A tyrosine on one of the target's helices sat at the heart of this site, with polar side chains along the same helix and a loop rich in proline and other hydrophobic residues beside it. The target was a DUF1836 domain-containing protein from Oscillospiraceae, and the binder was a 72-residue minibinder. All structures here were modeled, so read every effect on binding as a prediction rather than a measurement.

Target sequence: MDENMRSRLAESVRSFHIPRLGEIPDVGLYLEQVTRYVNQSITGCGLSPITASMVSNYVKQKIIPGPEKKAYGAESIAYLIFVSCIKSVAAMDDIRALISIQHETYDLPTAYHYFCEEFENLIRYVFGASDHLASVGQDKSDEKELLRSALLSVTHKLYLDAYLRLLRQDAERAQKETEEAQ

Starting binder: DEKDHSLEFIQKLYNKLYKMLEEVLKEIKEKGDDGGGDEEEYTSLLYKFRYSLQLLYIIASDIAELEREEEN

This is the structural model for those sequences.
Amino acid sequence: MDENMRSRLAESVRSFHIPRLGEIPDVGLYLEQVTRYVNQSITGCGLSPITASMVSNYVKQKIIPGPEKKAYGAESIAYLIFVSCIKSVAAMDDIRALISIQHETYDLPTAYHYFCEEFENLIRYVFGASDHLASVGQDKSDEKELLRSALLSVTHKLYLDAYLRLLRQDAERAQKETEEAQ
Amino acid sequence: DEKDHSLEFIQKLYNKLYKMLEEVLKEIKEKGDDGGGDEEEYTSLLYKFRYSLQLLYIIASDIAELEREEEN
Repeated sequence: MDENMRSRLAESVRSFHIPRLGEIPDVGLYLEQVTRYVNQSITGCGLSPITASMVSNYVKQKIIPGPEKKAYGAESIAYLIFVSCIKSVAAMDDIRALISIQHETYDLPTAYHYFCEEFENLIRYVFGASDHLASVGQDKSDEKELLRSALLSVTHKLYLDAYLRLLRQDAERAQKETEEAQ
Repeated sequence: DEKDHSLEFIQKLYNKLYKMLEEVLKEIKEKGDDGGGDEEEYTSLLYKFRYSLQLLYIIASDIAELEREEEN
């Protein structure tokens, strides 16, 4: 692998951050607002955006809790961030199952915090911004191992997408330079 | 649904967010003046400021759009 490519990939995620529950303003947002907010909150790693129609469907399918008086709060945002990350590697039934497993073991603040830490650790390790993969938490559980497996799949897909995007950009730049020399 | 609420409602949301942002900024300044506060807490306040500002921008954009519609 080109050393310039490795450095570019590592740098792209070095300061990647998923908002923690206490960092999200707990105000009521309507559907279009919450959709834009979630998409903007996790930019920088290549996740595909969610749409307002998808958010409505997640509520209808009982993947996330419904809004109160059409307003989405910080907990809804946390669910949407989780779904936004997992949807690239899991169908809706599997996402629902993952969330259901979480609810059997952890409350939302605990589960969401673990997810944020684990995802950030994994993306930095996979992209080469970290030399080691830290273990999050002291307890071992089937729920944690299952989530790690899902997040490894997500982060490897993101890595592949990012690598290929950079290759295309380099090829386009090289083609443009060739055309200008002629 | 996305345009169910009035300009007055969105303006109130903006004002609430602006006040929250001011309070977070005060906490950031106080922690910085201490010169040795809890680094984890300080970093979390910076992220809270960032994500609150991001939301304020989204709401401001909605206000601007609604104001244009009312002018017509």

The binder's second helix ran across that tyrosine, Tyr37, and its neighbors Gln33, Arg36, Gln40 and Ser41, and also reached the target's His17, Pro19 and Glu23. Its first helix rested on the target's Pro25 and Val27. Each variant was built on the current lead and compared with it, beginning with the starting design.

With L13Y in place, the binder was predicted to bind worse. Leu13, in the first helix, had rested against the target's Val27, whereas tyrosine hydrogen-bonded to the backbone of Gly28. That bond probably did not repay the lost hydrophobic contact.

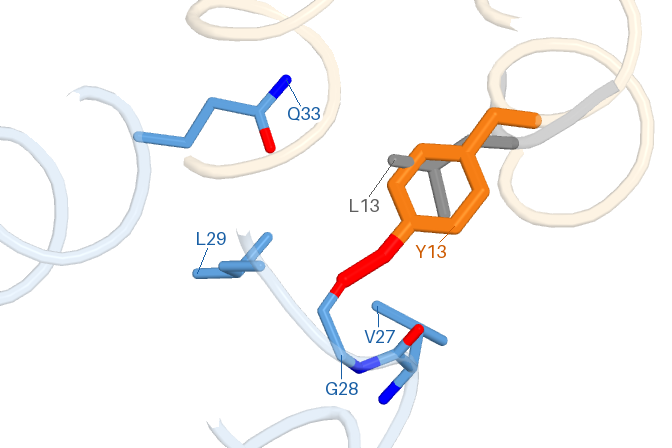
L13Y near the target's Val27, Gly28, Leu29 and Gln33, with the old side chain gray, the new one orange and target residues blue. The close-ups each come from a single predicted structure, whose polar contacts are dashed; only those that persist from model to model count as bonds in the text.

Introducing K16R/Y47S was expected to weaken binding sharply. In the first helix, Arg16 traded lysine's packing on the target's Val27 for hydrogen bonds to the backbone of Val27 and Gly28. In the second, Ser47 hydrogen-bonded to the target's His17 and Glu23, where tyrosine had lain against them. Both edits swapped packing for polar bonds, which must compete with water, but their effects could not be separated.

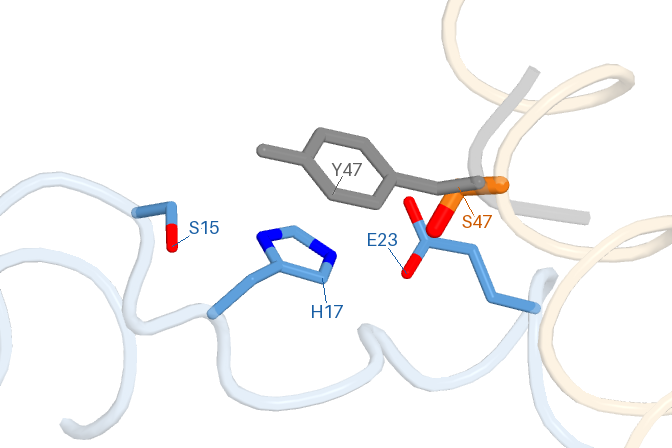
Y47S with the target's Ser15, His17 and Glu23.

In the D62E variant, predicted recognition of the target was poorer. Glutamate, late in the second helix, kept aspartate's hydrogen bond to the target's Gln33 and salt bridge with Arg36. However, the binder's Leu55 and Ile58 came off Tyr37, so the longer side chain may have nudged the helix out of position.

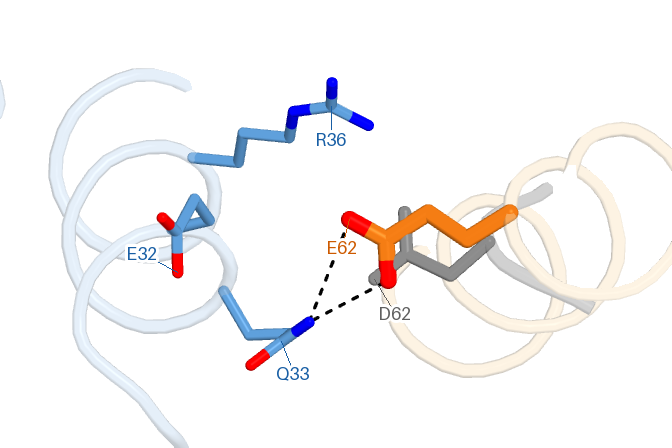
D62E with the target's Glu32, Gln33 and Arg36.

With D1L, the binder bound less well in the model. Asp1, on the N-terminal loop, had formed a salt bridge with the target's Lys70, and leucine found no lasting partner. Losing the charge pair was a plausible cause, though the binder's distant Tyr51 also lost its hydrogen bonds.

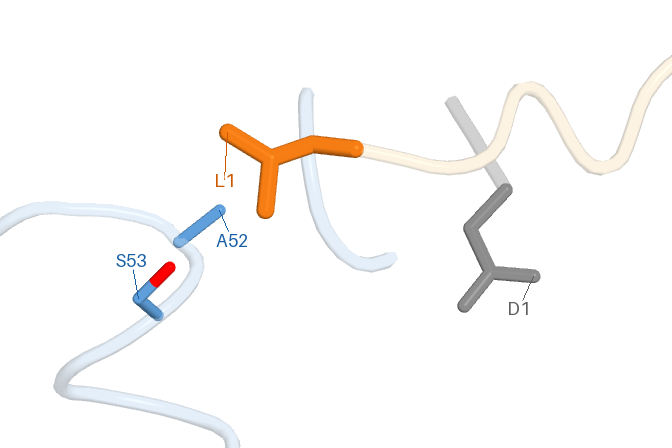
D1L, with the old binder laid onto the new pose, and the target's Ala52 and Ser53.

When S44R/Y51L went into the second helix, predicted binding fell steeply. Ser44 had only grazed the target's Glu23, while arginine formed salt bridges with Glu23 and Glu117 but came close to the like-charged Arg20. Tyr51 had touched the target's His17, Pro19 and Ser41 and hydrogen-bonded to His17 and Tyr37, whereas leucine kept only Pro19. Either repulsion or the missing ring could have contributed.

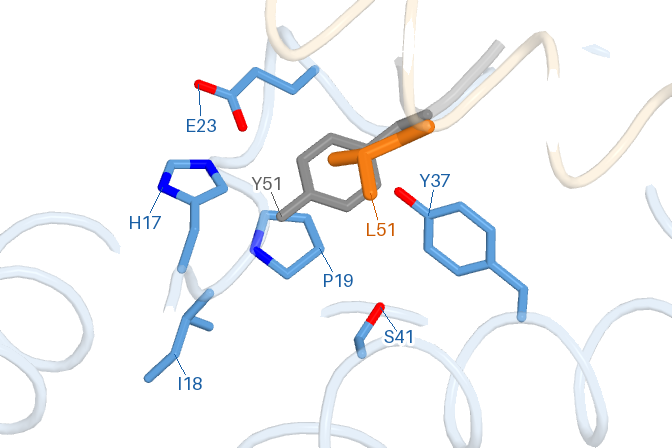
Y51L with the target's His17, Ile18, Pro19, Glu23, Tyr37 and Ser41.

The L17T/E22M variant, with both edits in the first helix, showed poorer computed recognition. Leu17 had covered the target's Pro25 and Val27, and the smaller, more polar threonine merely brushed Val27. Position 22 had no steady contact either way, which made the lost packing the likelier explanation, though it was not tested alone.

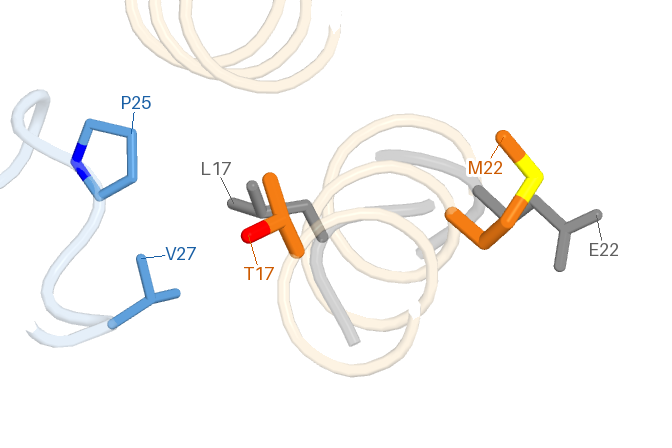
L17T/E22M with the target's Pro25 and Val27.

Carrying Y47F/S52G in its second helix, the binder was predicted to bind worse. Phe47 lay against the target's His17 and Glu23 as tyrosine had, and Gly52, like serine, hardly reached Pro25. These contacts explained little. Glycine may have loosened the helix, since the binder's Ile58 and Ile59 lost contacts with Tyr37 and Gln33, respectively.

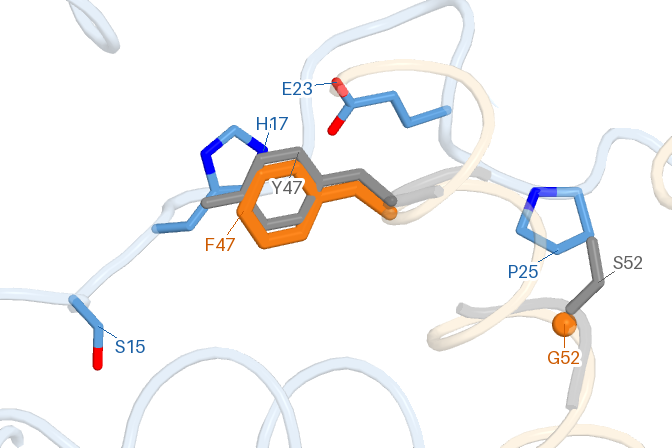
Y47F/S52G with the target's Ser15, His17, Glu23 and Pro25.

Adding S61E/N72Q was expected to improve binding. Ser61, in the second helix, had made no steady contact, but glutamate reached the target's Arg36 and gave it a second acidic partner alongside the binder's Asp62. The C-terminal position 72 stayed off the target. The new salt bridge was the probable reason, although the edits were never separated. Both were carried forward in what became the current lead.

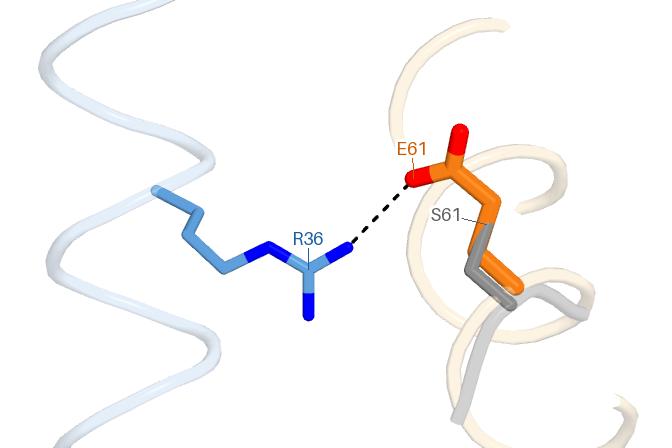
S61E with the target's Arg36.

In the I59Q variant, predicted recognition was far poorer. Ile59, in the second helix, had leaned on the target's Gln33, and with glutamine the model could not place the binder reliably. That left no new contacts to interpret, but it suggested that this spot needed hydrophobic bulk even beside a polar target residue.

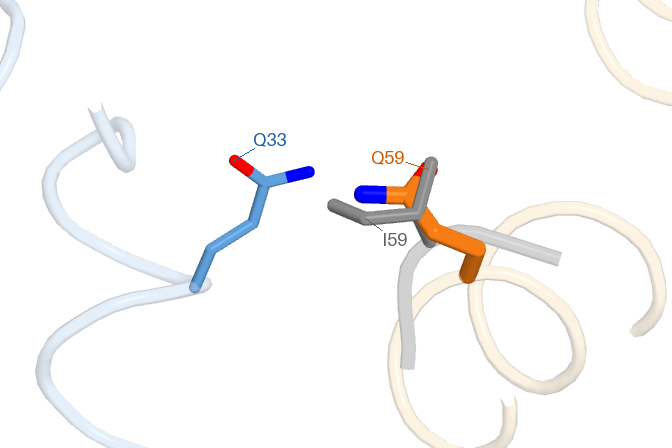
I59Q with the target's Gln33.

With I59V/E61K in place, modeled binding was much worse. Valine, one carbon smaller than isoleucine, scarcely reached the target's Gln33. Lysine gave up the salt bridge with Arg36, as expected for a like charge, and found no other partner. Two neighboring contacts thus faded together, and neither edit could take the blame alone.

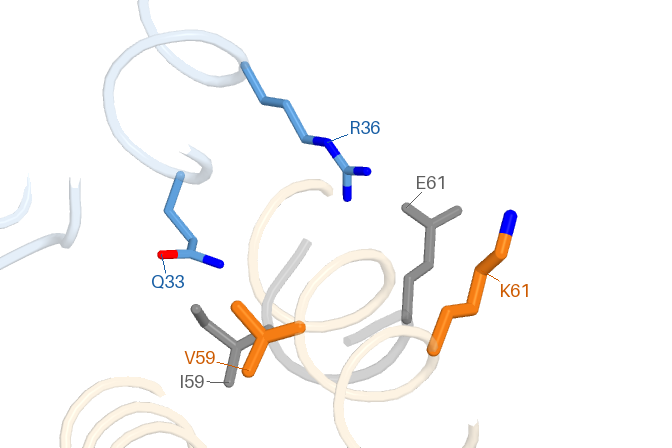
I59V/E61K with the target's Gln33 and Arg36.

Introducing Y51L/Q54N weakened predicted binding. Leu51 touched the target's Pro19 and made a backbone hydrogen bond to Gln40, but lost His17, Tyr37 and Ser41. One turn along, Gln54 had lain across Tyr37 and Gln40 and hydrogen-bonded to Ser41, while the shorter asparagine only bonded to Gln40. Together, the smaller side chains seemed to cover too little of the site.

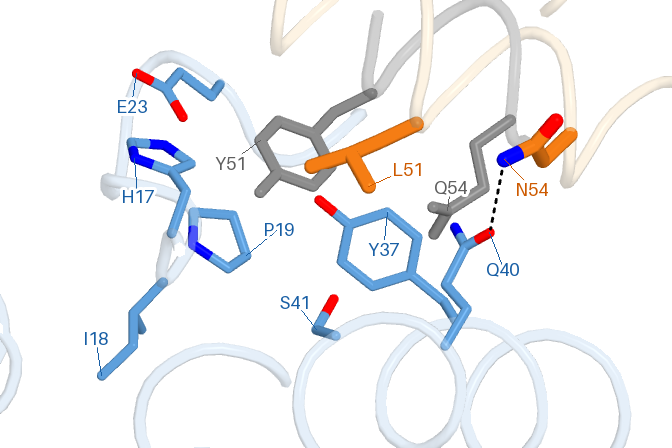
Y51L/Q54N with the target's His17, Ile18, Pro19, Glu23, Tyr37, Gln40 and Ser41.

For the L55W variant, computed recognition was far poorer. Leu55, midway along the second helix, had sat among the target's Pro25, Leu29 and Tyr37. With tryptophan, no dependable binding arrangement emerged, most likely because the indole was too large for that space.

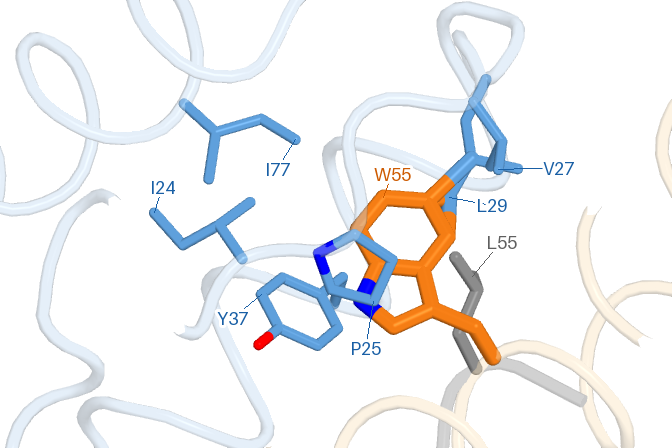
L55W with the target's Ile24, Pro25, Val27, Leu29, Tyr37 and Ile77.

With D62N, the binder was predicted to bind much worse. Asparagine is nearly the shape of aspartate but has no charge. It lost both the salt bridge with the target's Arg36 and the hydrogen bond to Gln33, only skimming Glu32 and Gln33. This single edit argued that the charge mattered, even with the binder's Glu61 still present.

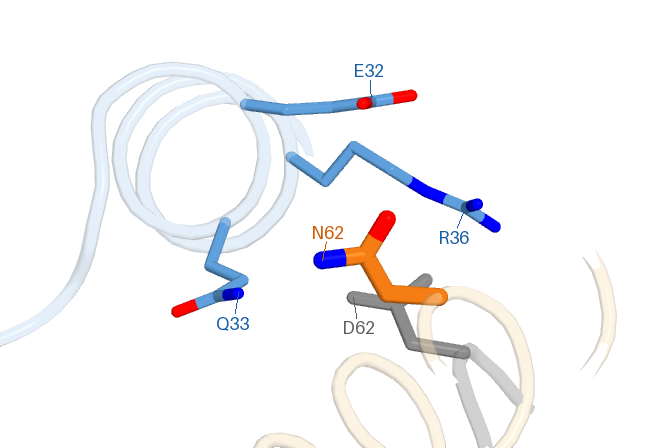
D62N with the target's Glu32, Gln33 and Arg36.

Once K48F/D62S was introduced, expected binding dropped sharply. In the second helix, Lys48 had rested on the target's Glu23, and Asp62 had held Gln33 and Arg36. The variant's placement was too uncertain to read contacts from. Removing the acid fitted the D62N result, but replacing a lysine beside a glutamate could also have hurt.

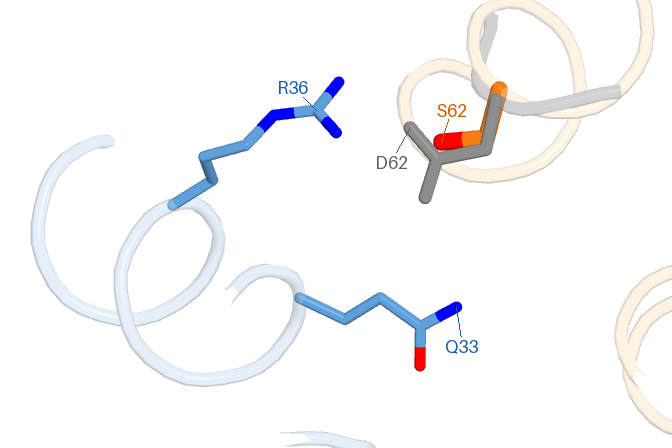
D62S, with the variant laid onto the earlier design's pose, and the target's Gln33 and Arg36.

In the Y47W/Y51Q variant, predicted recognition was much poorer. Trp47 kept the contacts with the target's His17 and Glu23. Gln51 touched Pro19 and Pro25 and hydrogen-bonded to Tyr37 but left His17 and Ser41, while the binder's Gln54 lost Tyr37 and Ser41. This again hinted at a need for a ring at 51, though tryptophan's bulk may have played a part.

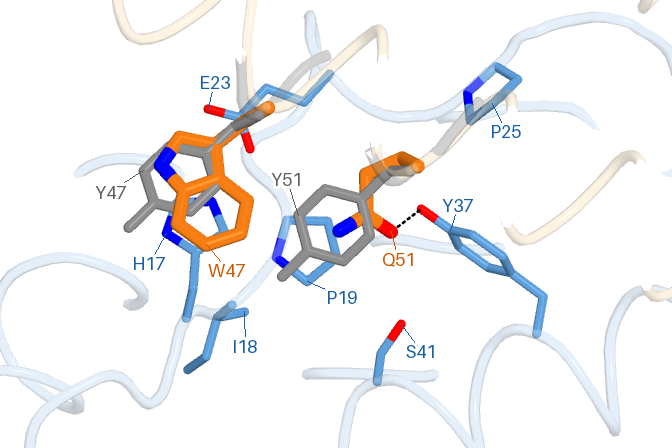
Y47W/Y51Q with the target's His17, Ile18, Pro19, Glu23, Pro25, Tyr37 and Ser41.

With L55A in place, the binder was predicted to bind better. Alanine gave up leucine's contacts with the target's Pro25 and Leu29 but kept Tyr37, and the binder's Ser52 now settled against Pro25. Taken with L55W, this suggested a tight space where a small, helix-friendly residue let the binder seat more comfortably. The edit joined S61E/N72Q in the current lead.

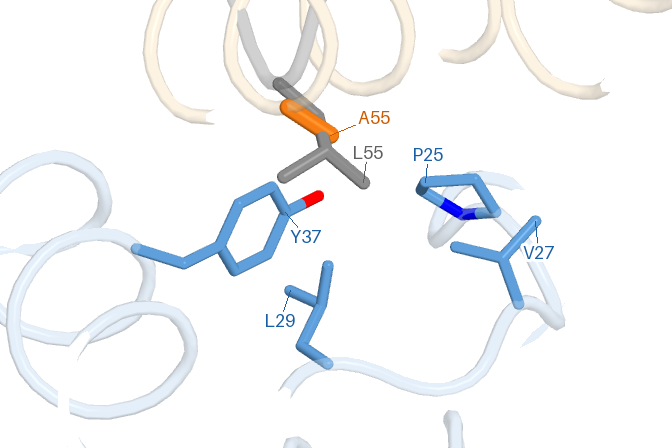
L55A with the target's Pro25, Val27, Leu29 and Tyr37.

Introducing Y51F left predicted binding about the same. Phenylalanine kept the packing on the target's His17, Pro19 and Ser41 and the backbone hydrogen bond to Tyr37, losing only the bond to His17's backbone. The ring therefore appeared to matter more than the hydroxyl. The current lead retained tyrosine.

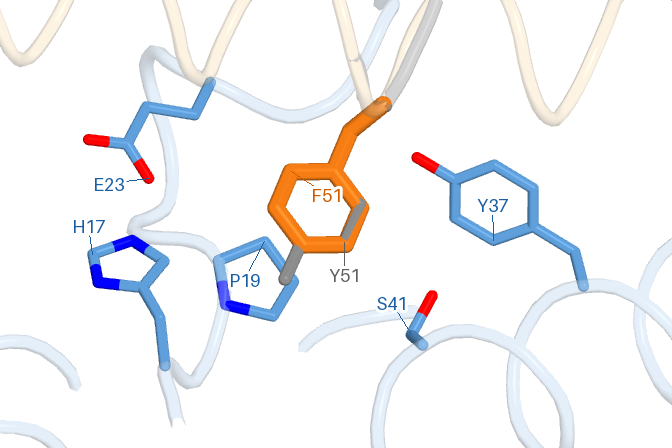
Y51F with the target's His17, Pro19, Glu23, Tyr37 and Ser41.

The best design overall carried L55A/S61E/N72Q. It had a confidently modeled interface and was predicted to bind far better than the starting binder.

Final binder: DEKDHSLEFIQKLYNKLYKMLEEVLKEIKEKGDDGGGDEEEYTSLLYKFRYSLQALYIIAEDIAELEREEEQ

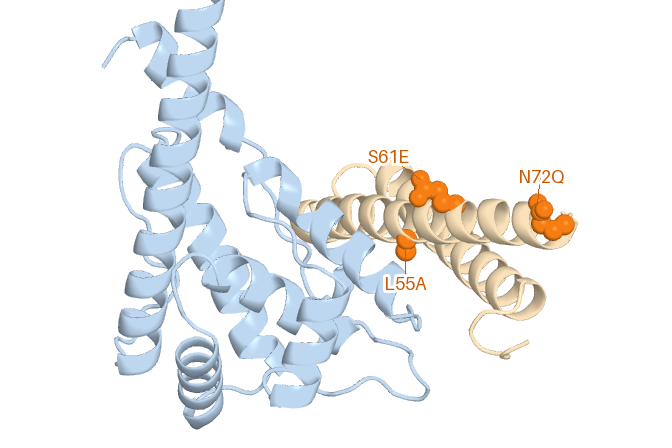
The final complex, with the target pale blue, the binder pale orange and side chains that differ from the start as orange spheres.

For this target, the predictions favored a second helix seated closely over Tyr37. That meant an aromatic ring at binder position 51, either tyrosine or phenylalanine, a small residue at 55 and isoleucine at 59 against the target's Gln33. The binder's Gln54 and Ile58 completed the cover over Tyr37, although neither was edited alone. The target's Arg36 was best served by acids, specifically aspartate at 62 and probably glutamate at 61. At the edges, the models favored keeping the binder's Leu13 and Leu17 on the Pro25 and Val27 patch and Asp1 at the N terminus. They argued against bulk at 55, a polar residue at 59, lengthening or neutralizing Asp62, and trading packing on the target's loop for hydrogen bonds.